Interviewer: The target is a DUF2384 domain-containing protein from Bosea: MTEKFRHRSVVKNLSPEEAGQVILSIIEPRFASADVAYAWFRSEPLTGLSGRSALQLIAEGRAEAFLEYVEAIDAGVYA

The starting antibody Fv is: VH: EVQLVESGGGLVQPGGSLRLSCAASGFTFKYFSIHWVRQAPGKGLEWVARIRISNGNTRYADSVKGRFTISADTSKNTAYLQMNSLRAEDTAVYYCAKDVIPVDPGGMDVWGQGTLVTVSS VL: DIQMTQSPSSLSASVGDRVTITCRASQDLIDGGLNGLAWYQQKPGKAPKLLIYWASKLKSGVPSRFSGSGSGTDFTLTISSLQPEDFATYYCQQAKSDPWTFGQGTKVEIK

Computed backbone of the complex, before any changes:
Amino acid sequence: MTEKFRHRSVVKNLSPEEAGQVILSIIEPRFASADVAYAWFRSEPLTGLSGRSALQLIAEGRAEAFLEYVEAIDAGVYA
Amino acid sequence: EVQLVESGGGLVQPGGSLRLSCAASGFTFKYFSIHWVRQAPGKGLEWVARIRISNGNTRYADSVKGRFTISADTSKNTAYLQMNSLRAEDTAVYYCAKDVIPVDPGGMDVWGQGTLVTVSS
Amino acid sequence: DIQMTQSPSSLSASVGDRVTITCRASQDLIDGGLNGLAWYQQKPGKAPKLLIYWASKLKSGVPSRFSGSGSGTDFTLTISSLQPEDFATYYCQQAKSDPWTFGQGTKVEIK
Repeated sequence: MTEKFRHRSVVKNLSPEEAGQVILSIIEPRFASADVAYAWFRSEPLTGLSGRSALQLIAEGRAEAFLEYVEAIDAGVYA
Repeated sequence: EVQLVESGGGLVQPGGSLRLSCAASGFTFKYFSIHWVRQAPGKGLEWVARIRISNGNTRYADSVKGRFTISADTSKNTAYLQMNSLRAEDTAVYYCAKDVIPVDPGGMDVWGQGTLVTVSS
Repeated sequence: DIQMTQSPSSLSASVGDRVTITCRASQDLIDGGLNGLAWYQQKPGKAPKLLIYWASKLKSGVPSRFSGSGSGTDFTLTISSLQPEDFATYYCQQAKSDPWTFGQGTKVEIK
């Protein structure tokens, strides 16, 4: 297991203001550019999370659930 | 500590130019937009311009379009407002601010202290 | 441009009062499933301070006596029990589309 799975708690108890920046720092390297990451962050419906975007999850206080979803994708659970 | 600090305000004659700076610290500059908002003495708030740091996209209020240019230098974590062809109605305190969440419809959570621009003959 | 109409333009209230300020947008402010509406407090000589964003989300560190409600075009800021430090001017602001626009402001004064 990578150290990534130990860092979900990094967004626990963070406000949306704080969590948005942290989550973008985690996901940006997976994309060709920051702009692609932003479009995904704001608008891409996440099928395993009832079609919510990453931004919507942060707005609902569910940043930890979002990171859980990302980790599950990395592990191939939603492949 | 998340912080924005404006500088460059002063007294200028009509038709003159002035460049404002907005120095940012304590957050990942490239993820956010920087906005300029002004407030004339005794008046309300007026949004002036924004720049999306990641791609350089800019937007302007109609009242300043063609006269003001917003820009940023990511190596210095600084945004700028170049103000040309200044008019008396541009007299205001100018604030810079950052958006609360990257690229979101939320608002502006961190503001600088403001810098006064006076355009007077 | 989205016009923001705020009312009242001023009000007088006593410490402990419930204060309600309204804001109406000329267009629906829904964007990405969120309301692009913020509320700010401004005291003389100071920069605006964000109180509420997404119409109802209290910014961290802001006292819980502040709340926001509404959706679409009609929004309300409520101060449940006015405190001495709450005498200020309040602005609503839409963040749905460029240019971002503010209401005219509501000055809250001590009676």

Designer: All structures and outcomes here come from computation, not from experiment.

Interviewer: Numbering sequentially along each chain, with H: for heavy, L: for light and no prefix for the target, the first candidate makes H:Phe32→Tyr and L:Gly33→Asp. The phenylalanine packs against Gln21, and the glycine has no lasting contact. Beneficial, detrimental or neutral?

Designer: Beneficial, by prediction, so this becomes the incumbent. H:Tyr32 hydrogen-bonds to Gln21, and L:Asp33 forms a salt bridge with Arg52, despite lying near the like-charged Glu60. Either new polar pairing could explain the gain.

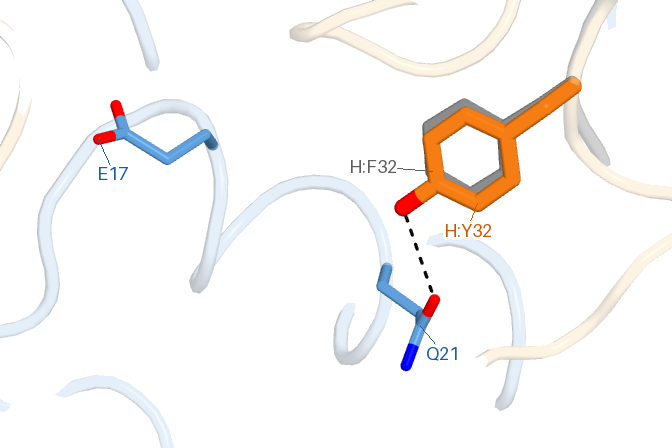
H:Phe32→Tyr beside Glu17 and Gln21, with the old side chain gray, the new one orange and the target's residues blue. Dashes in these pictures mark polar contacts in a single prediction; the discussion ignores those that don't recur across predictions.

Interviewer: Take H:Ser54→Ala in CDR-H2, where the serine hydrogen-bonds to Asp35 and rests against Tyr38. Does binding strengthen?

Designer: No, predicted binding matches the incumbent, which stays. Alanine keeps the Tyr38 contact and gives up the hydrogen bond, suggesting that bond is worth little.

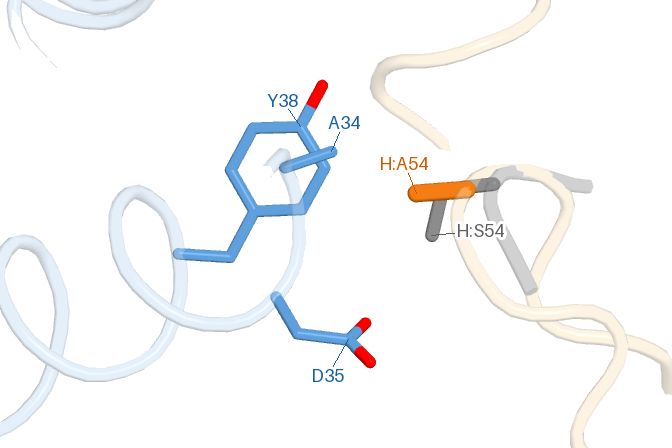
H:Ser54→Ala with Ala34, Asp35 and Tyr38.

Interviewer: L:Gly32→Leu changes a CDR-L1 residue that has no steady hold on the target. What is expected?

Designer: Binding is likely improved, and the leucine is carried forward. It packs against Arg42 while its backbone hydrogen-bonds to Gln56. Arginine's long aliphatic stem can offer a nonpolar surface, which leucine probably exploits where glycine cannot.

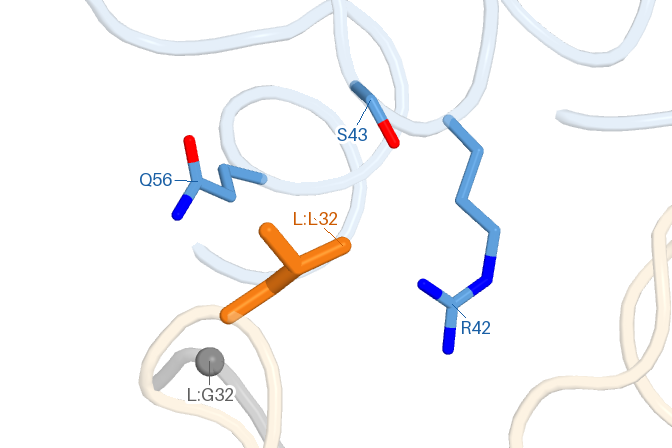
L:Gly32→Leu with Arg42, Ser43 and Gln56.

Interviewer: In this incumbent, H:Ser54 lies against Tyr38. How would you label H:Ser54→Arg?

Designer: Neutral in the predictions, so serine stays. Arginine retains Tyr38 and makes a salt bridge with Asp35, but neighboring H:Asn55 loses its hold on that aspartate. Elsewhere, H:Asp104 pairs with Arg42 as H:Val103 lets go of it. These exchanges may simply cancel.

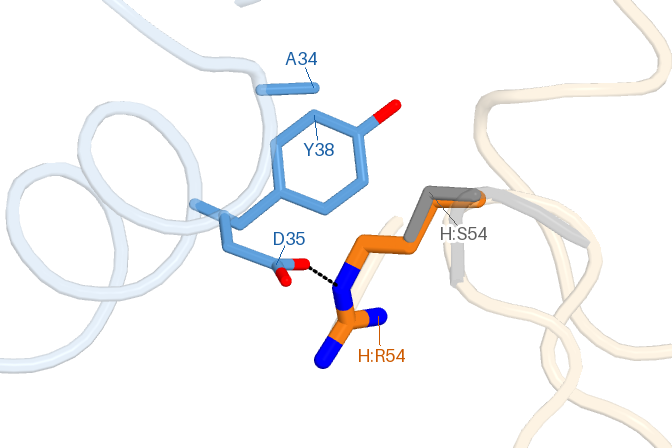
H:Ser54→Arg with Ala34, Asp35 and Tyr38.

Interviewer: Consider H:Tyr31→Leu with L:Leu34→Asp. The tyrosine packs against Gln21, Leu24, Ser25 and Tyr38, and hydrogen-bonds to Glu28 and the Ser25 backbone. L:Leu34 touches Leu55. Does the pair bind more tightly?

Designer: No, predicted binding weakens sharply, and the incumbent stands. No reliable bound structure emerges. Leucine lacks tyrosine's broad ring and hydroxyl, while aspartate would put a charge against nonpolar Leu55. Either could be responsible.

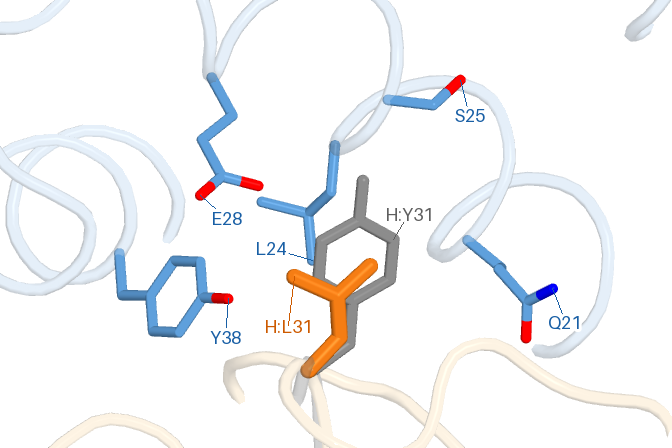
H:Tyr31→Leu overlaid on the incumbent's pose, with Gln21, Leu24, Ser25, Glu28 and Tyr38.

Interviewer: H:Val103, in CDR-H3, sits against Tyr38, Phe41 and Arg42. What is the outlook for H:Val103→Phe?

Designer: Likely impaired binding, so valine remains. Phenylalanine still reaches Tyr38 and Arg42 but loses Phe41. An aromatic neighborhood does not necessarily welcome another ring, and the compact valine probably fits the space better.

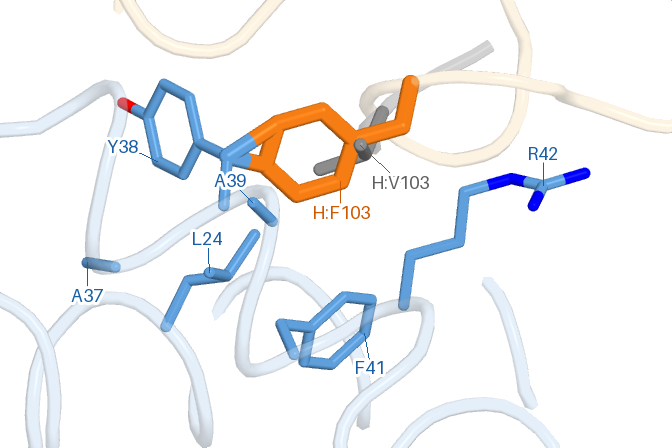
H:Val103→Phe among target residues including Tyr38, Phe41 and Arg42.

Interviewer: Which label fits H:Phe27→Tyr with H:Tyr32→Asn? In CDR-H1, the phenylalanine only grazes Gln21, while the tyrosine hydrogen-bonds to it.

Designer: Detrimental, as computed, and neither is kept. H:Tyr27 still just brushes Gln21, and H:Asn32 preserves the hydrogen bond. However, H:Tyr31 slips off Gln21, H:Val103 leaves Tyr38, and L:Ser60 loses its backbone bond to Glu17. The ring at H:32 may help seat its neighbors, though the two changes cannot be separated.

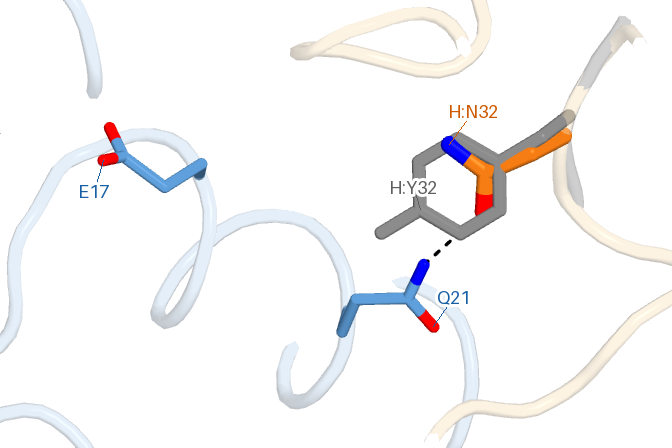
H:Tyr32→Asn with Glu17 and Gln21.

Interviewer: Now H:Ser54→Glu with L:Asp33→Tyr. The serine contacts Tyr38, and the aspartate pairs with Arg52. Is binding stronger?

Designer: No, it is predicted to be much weaker, with no convincing pose, so the incumbent holds. Tyrosine cannot supply the salt bridge to Arg52. And although H:54 tolerates alanine and arginine, glutamate could be repelled by Asp35. This candidate cannot apportion the loss.

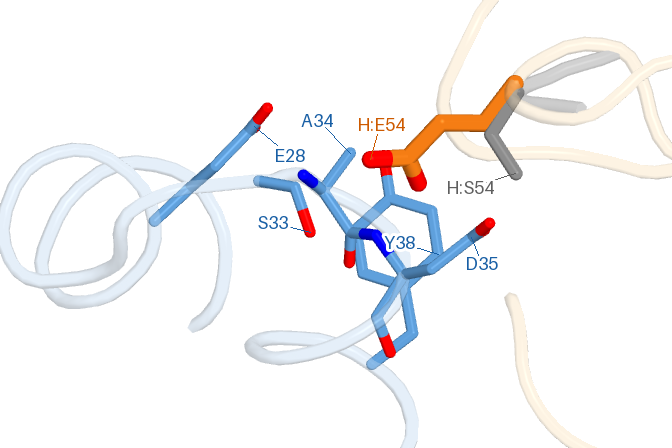
H:Ser54→Glu overlaid on the incumbent's pose, near Glu28, Asp35 and Tyr38.

Interviewer: What do you expect from H:Pro105→Leu with L:Lys96→Arg? The CDR-H3 proline skims Leu55, and the CDR-L3 lysine makes no consistent target contact.

Designer: Likely improved binding, making this the new incumbent. Neither new side chain touches the target steadily. Elsewhere, the H:Thr28 backbone bonds to Gln21, H:Tyr31 packs against Glu28 and H:Ser54 meets Ala34, while H:Val103 loses Tyr38 and Phe41. The contacts give no clear explanation, though an indirect shift of the loops is possible.

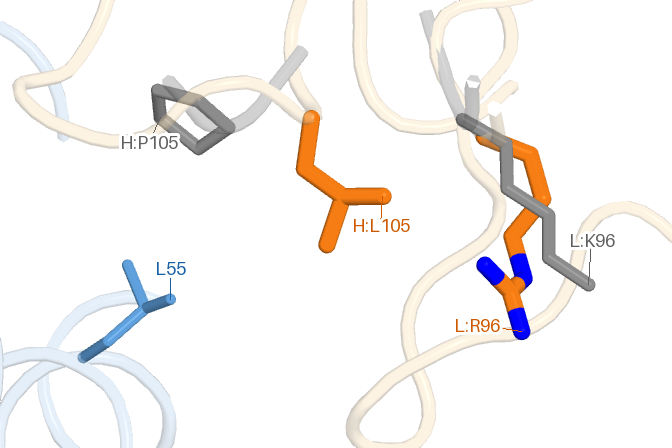
H:Pro105→Leu and L:Lys96→Arg, shown with Leu55.

Interviewer: Give a label for H:Tyr31→Arg with H:Pro102→Gln. The tyrosine covers Gln21, Leu24, Ser25 and Glu28, hydrogen-bonding to that glutamate. The proline lies on Gly20 and Leu24.

Designer: Strongly detrimental by prediction, and both are dropped. The complex has no dependable pose. Arginine might seem a good partner for Glu28, but the pair replaces the rings over Leu24 with flexible polar chains. That plausibly spoils the packing, though neither change is isolated.

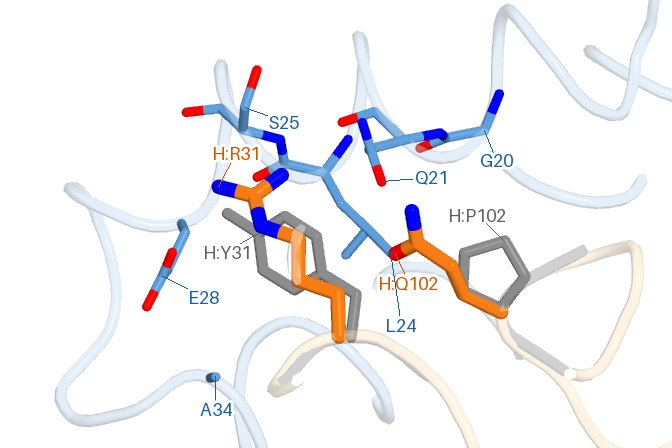
H:Tyr31→Arg and H:Pro102→Gln overlaid on the incumbent's pose, near Gly20, Gln21, Leu24, Ser25 and Glu28.

Interviewer: H:Lys30 forms a salt bridge with Glu28 and touches Ala34. Does H:Lys30→Trp tighten binding?

Designer: No, modelled binding weakens, so lysine stays. Tryptophan packs against both residues but has no charge to offer. H:Tyr31 also loses its hydrogen bond to Glu28, and H:Thr28 comes away from Gln21. New CDR-H3 contacts with Phe41 and Arg42 apparently do not compensate. Glu28 seems to prefer polar partners to bulk.

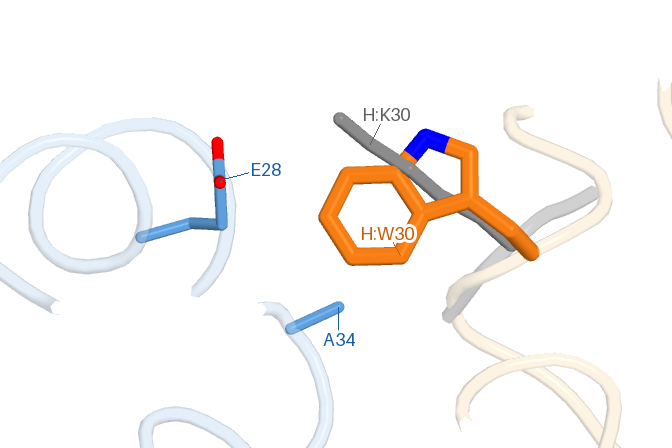
H:Lys30→Trp with Glu28 and Ala34.

Interviewer: L:Asp33→Gly returns the residue paired with Arg52 to its starting identity. What is the expected result?

Designer: Likely impaired, and severely, so aspartate is retained. No credible complex is predicted. This change stands alone, which points to the Arg52 salt bridge as important, although glycine may also loosen the loop. The starting design does adopt a pose with glycine here, so the dependence may reflect the other changes since made.

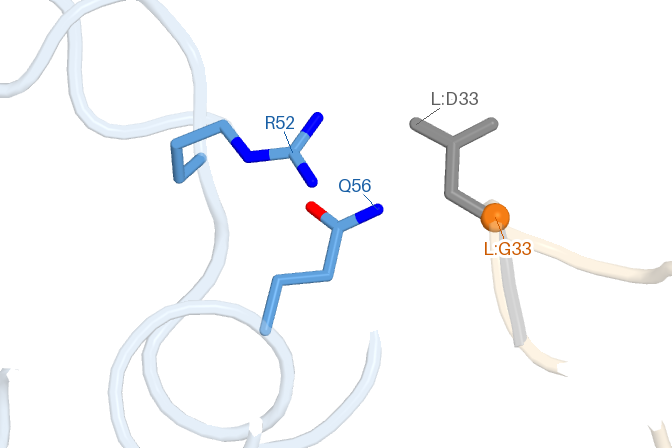
L:Asp33→Gly overlaid on the incumbent's pose, with Arg52 and Gln56.

Interviewer: In CDR-L2, L:Lys57 packs against Pro16. Is L:Lys57→Thr beneficial, detrimental or neutral?

Designer: Neutral, as modelled, leaving the incumbent in place. The shorter threonine hardly reaches Pro16, so the lysine's contact appears to contribute little.

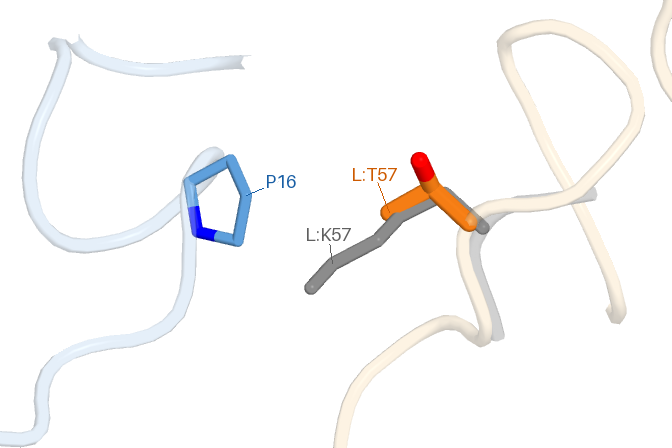
L:Lys57→Thr with Pro16.

Interviewer: Suppose L:Lys57→Thr comes with L:Ser60→Gly. The lysine lies on Pro16, while the serine hydrogen-bonds to Ser15 and Glu17, and also to Glu17 through its backbone. Does that strengthen binding?

Designer: No, expected binding is about level, and the incumbent stays. Threonine again only skims Pro16, which L:Trp54 also releases. Glycine keeps just the backbone bond to Glu17. The lost contacts seem dispensable.

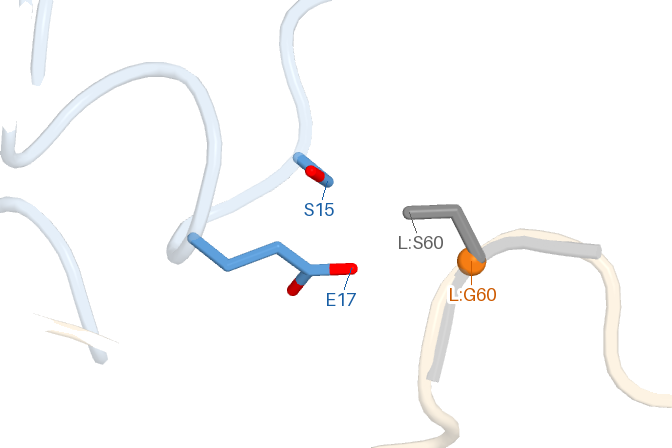
L:Ser60→Gly with Ser15 and Glu17.

Interviewer: And the forecast for L:Ser60→Gly alone, at that same serine bonded to Ser15 and Glu17?

Designer: Likely comparable to the incumbent, so it is not adopted. The backbone bond to Glu17 again survives. The hydroxyl's bonds probably gain little over those that water would make.

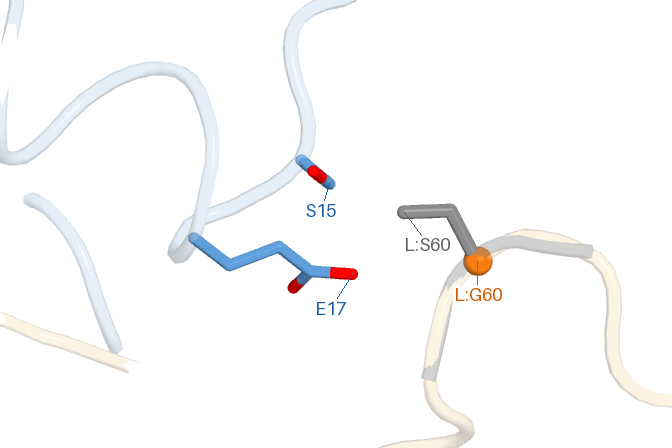
L:Ser60→Gly as a single change, with Ser15 and Glu17.

Interviewer: How do you label H:Tyr31→Met? The tyrosine spans Gln21, Leu24, Ser25 and Glu28, with its hydrogen bond to Glu28.

Designer: Detrimental in the predictions, so tyrosine remains. Methionine keeps Leu24 and Glu28 and reaches Ala34, Ala37 and Tyr38, but abandons Gln21, Ser25 and the hydrogen bond. H:Thr28 and H:Tyr32 also lose their bonds to Gln21, though the H:Gly26 backbone gains one. Tyrosine's rigid ring and hydroxyl seem to position the loop, consistent with the losses in the leucine and arginine candidates.

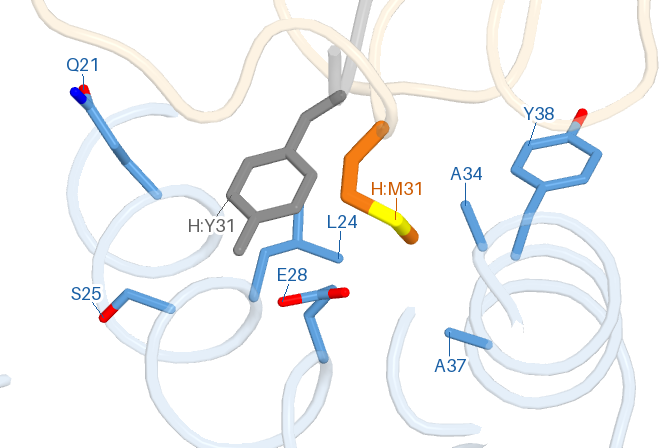
H:Tyr31→Met with Gln21, Leu24, Ser25, Glu28, Ala34, Ala37 and Tyr38.

Interviewer: Which design is best overall?

Designer: The ninth candidate, carrying H:Phe32→Tyr, H:Pro105→Leu, L:Gly32→Leu, L:Gly33→Asp and L:Lys96→Arg. Its interface is confidently modelled, and it is predicted to bind far better than the start.

Its sequence is: VH: EVQLVESGGGLVQPGGSLRLSCAASGFTFKYYSIHWVRQAPGKGLEWVARIRISNGNTRYADSVKGRFTISADTSKNTAYLQMNSLRAEDTAVYYCAKDVIPVDLGGMDVWGQGTLVTVSS VL: DIQMTQSPSSLSASVGDRVTITCRASQDLIDLDLNGLAWYQQKPGKAPKLLIYWASKLKSGVPSRFSGSGSGTDFTLTISSLQPEDFATYYCQQARSDPWTFGQGTKVEIK

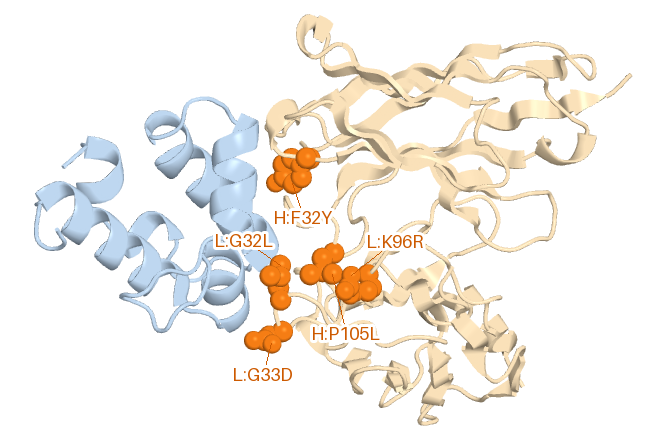
The whole final complex, with the target pale blue, the binder pale orange and side chains that differ from the start as orange spheres.

Interviewer: What does this target want from a binder?

Designer: The predictions favor matched charges alongside well-fitted packing. The clearest single-change evidence supports aspartate at L:33 for Arg52, leucine at L:32 against Arg42, lysine at H:30 for Glu28, and tyrosine at H:31 across the helix from Gln21 to Glu28. At H:103, compact valine is favored over phenylalanine.

Tyrosine at H:32 for Gln21, and nonpolar residues at H:102 and L:34 for Leu24 and Leu55, look suitable but are only changed in pairs. The same holds for H:Leu105 and L:Arg96, whose joint benefit is unexplained. H:54 accepts serine, alanine or arginine, and shortening L:57 or L:60 makes little predicted difference.

The predictions argue against removing the charged partners of Arg52 and Glu28, replacing H:Tyr31 with a flexible chain, or adding bulk at H:103. More tentatively, they discourage acidic side chains beside Asp35 or Leu55.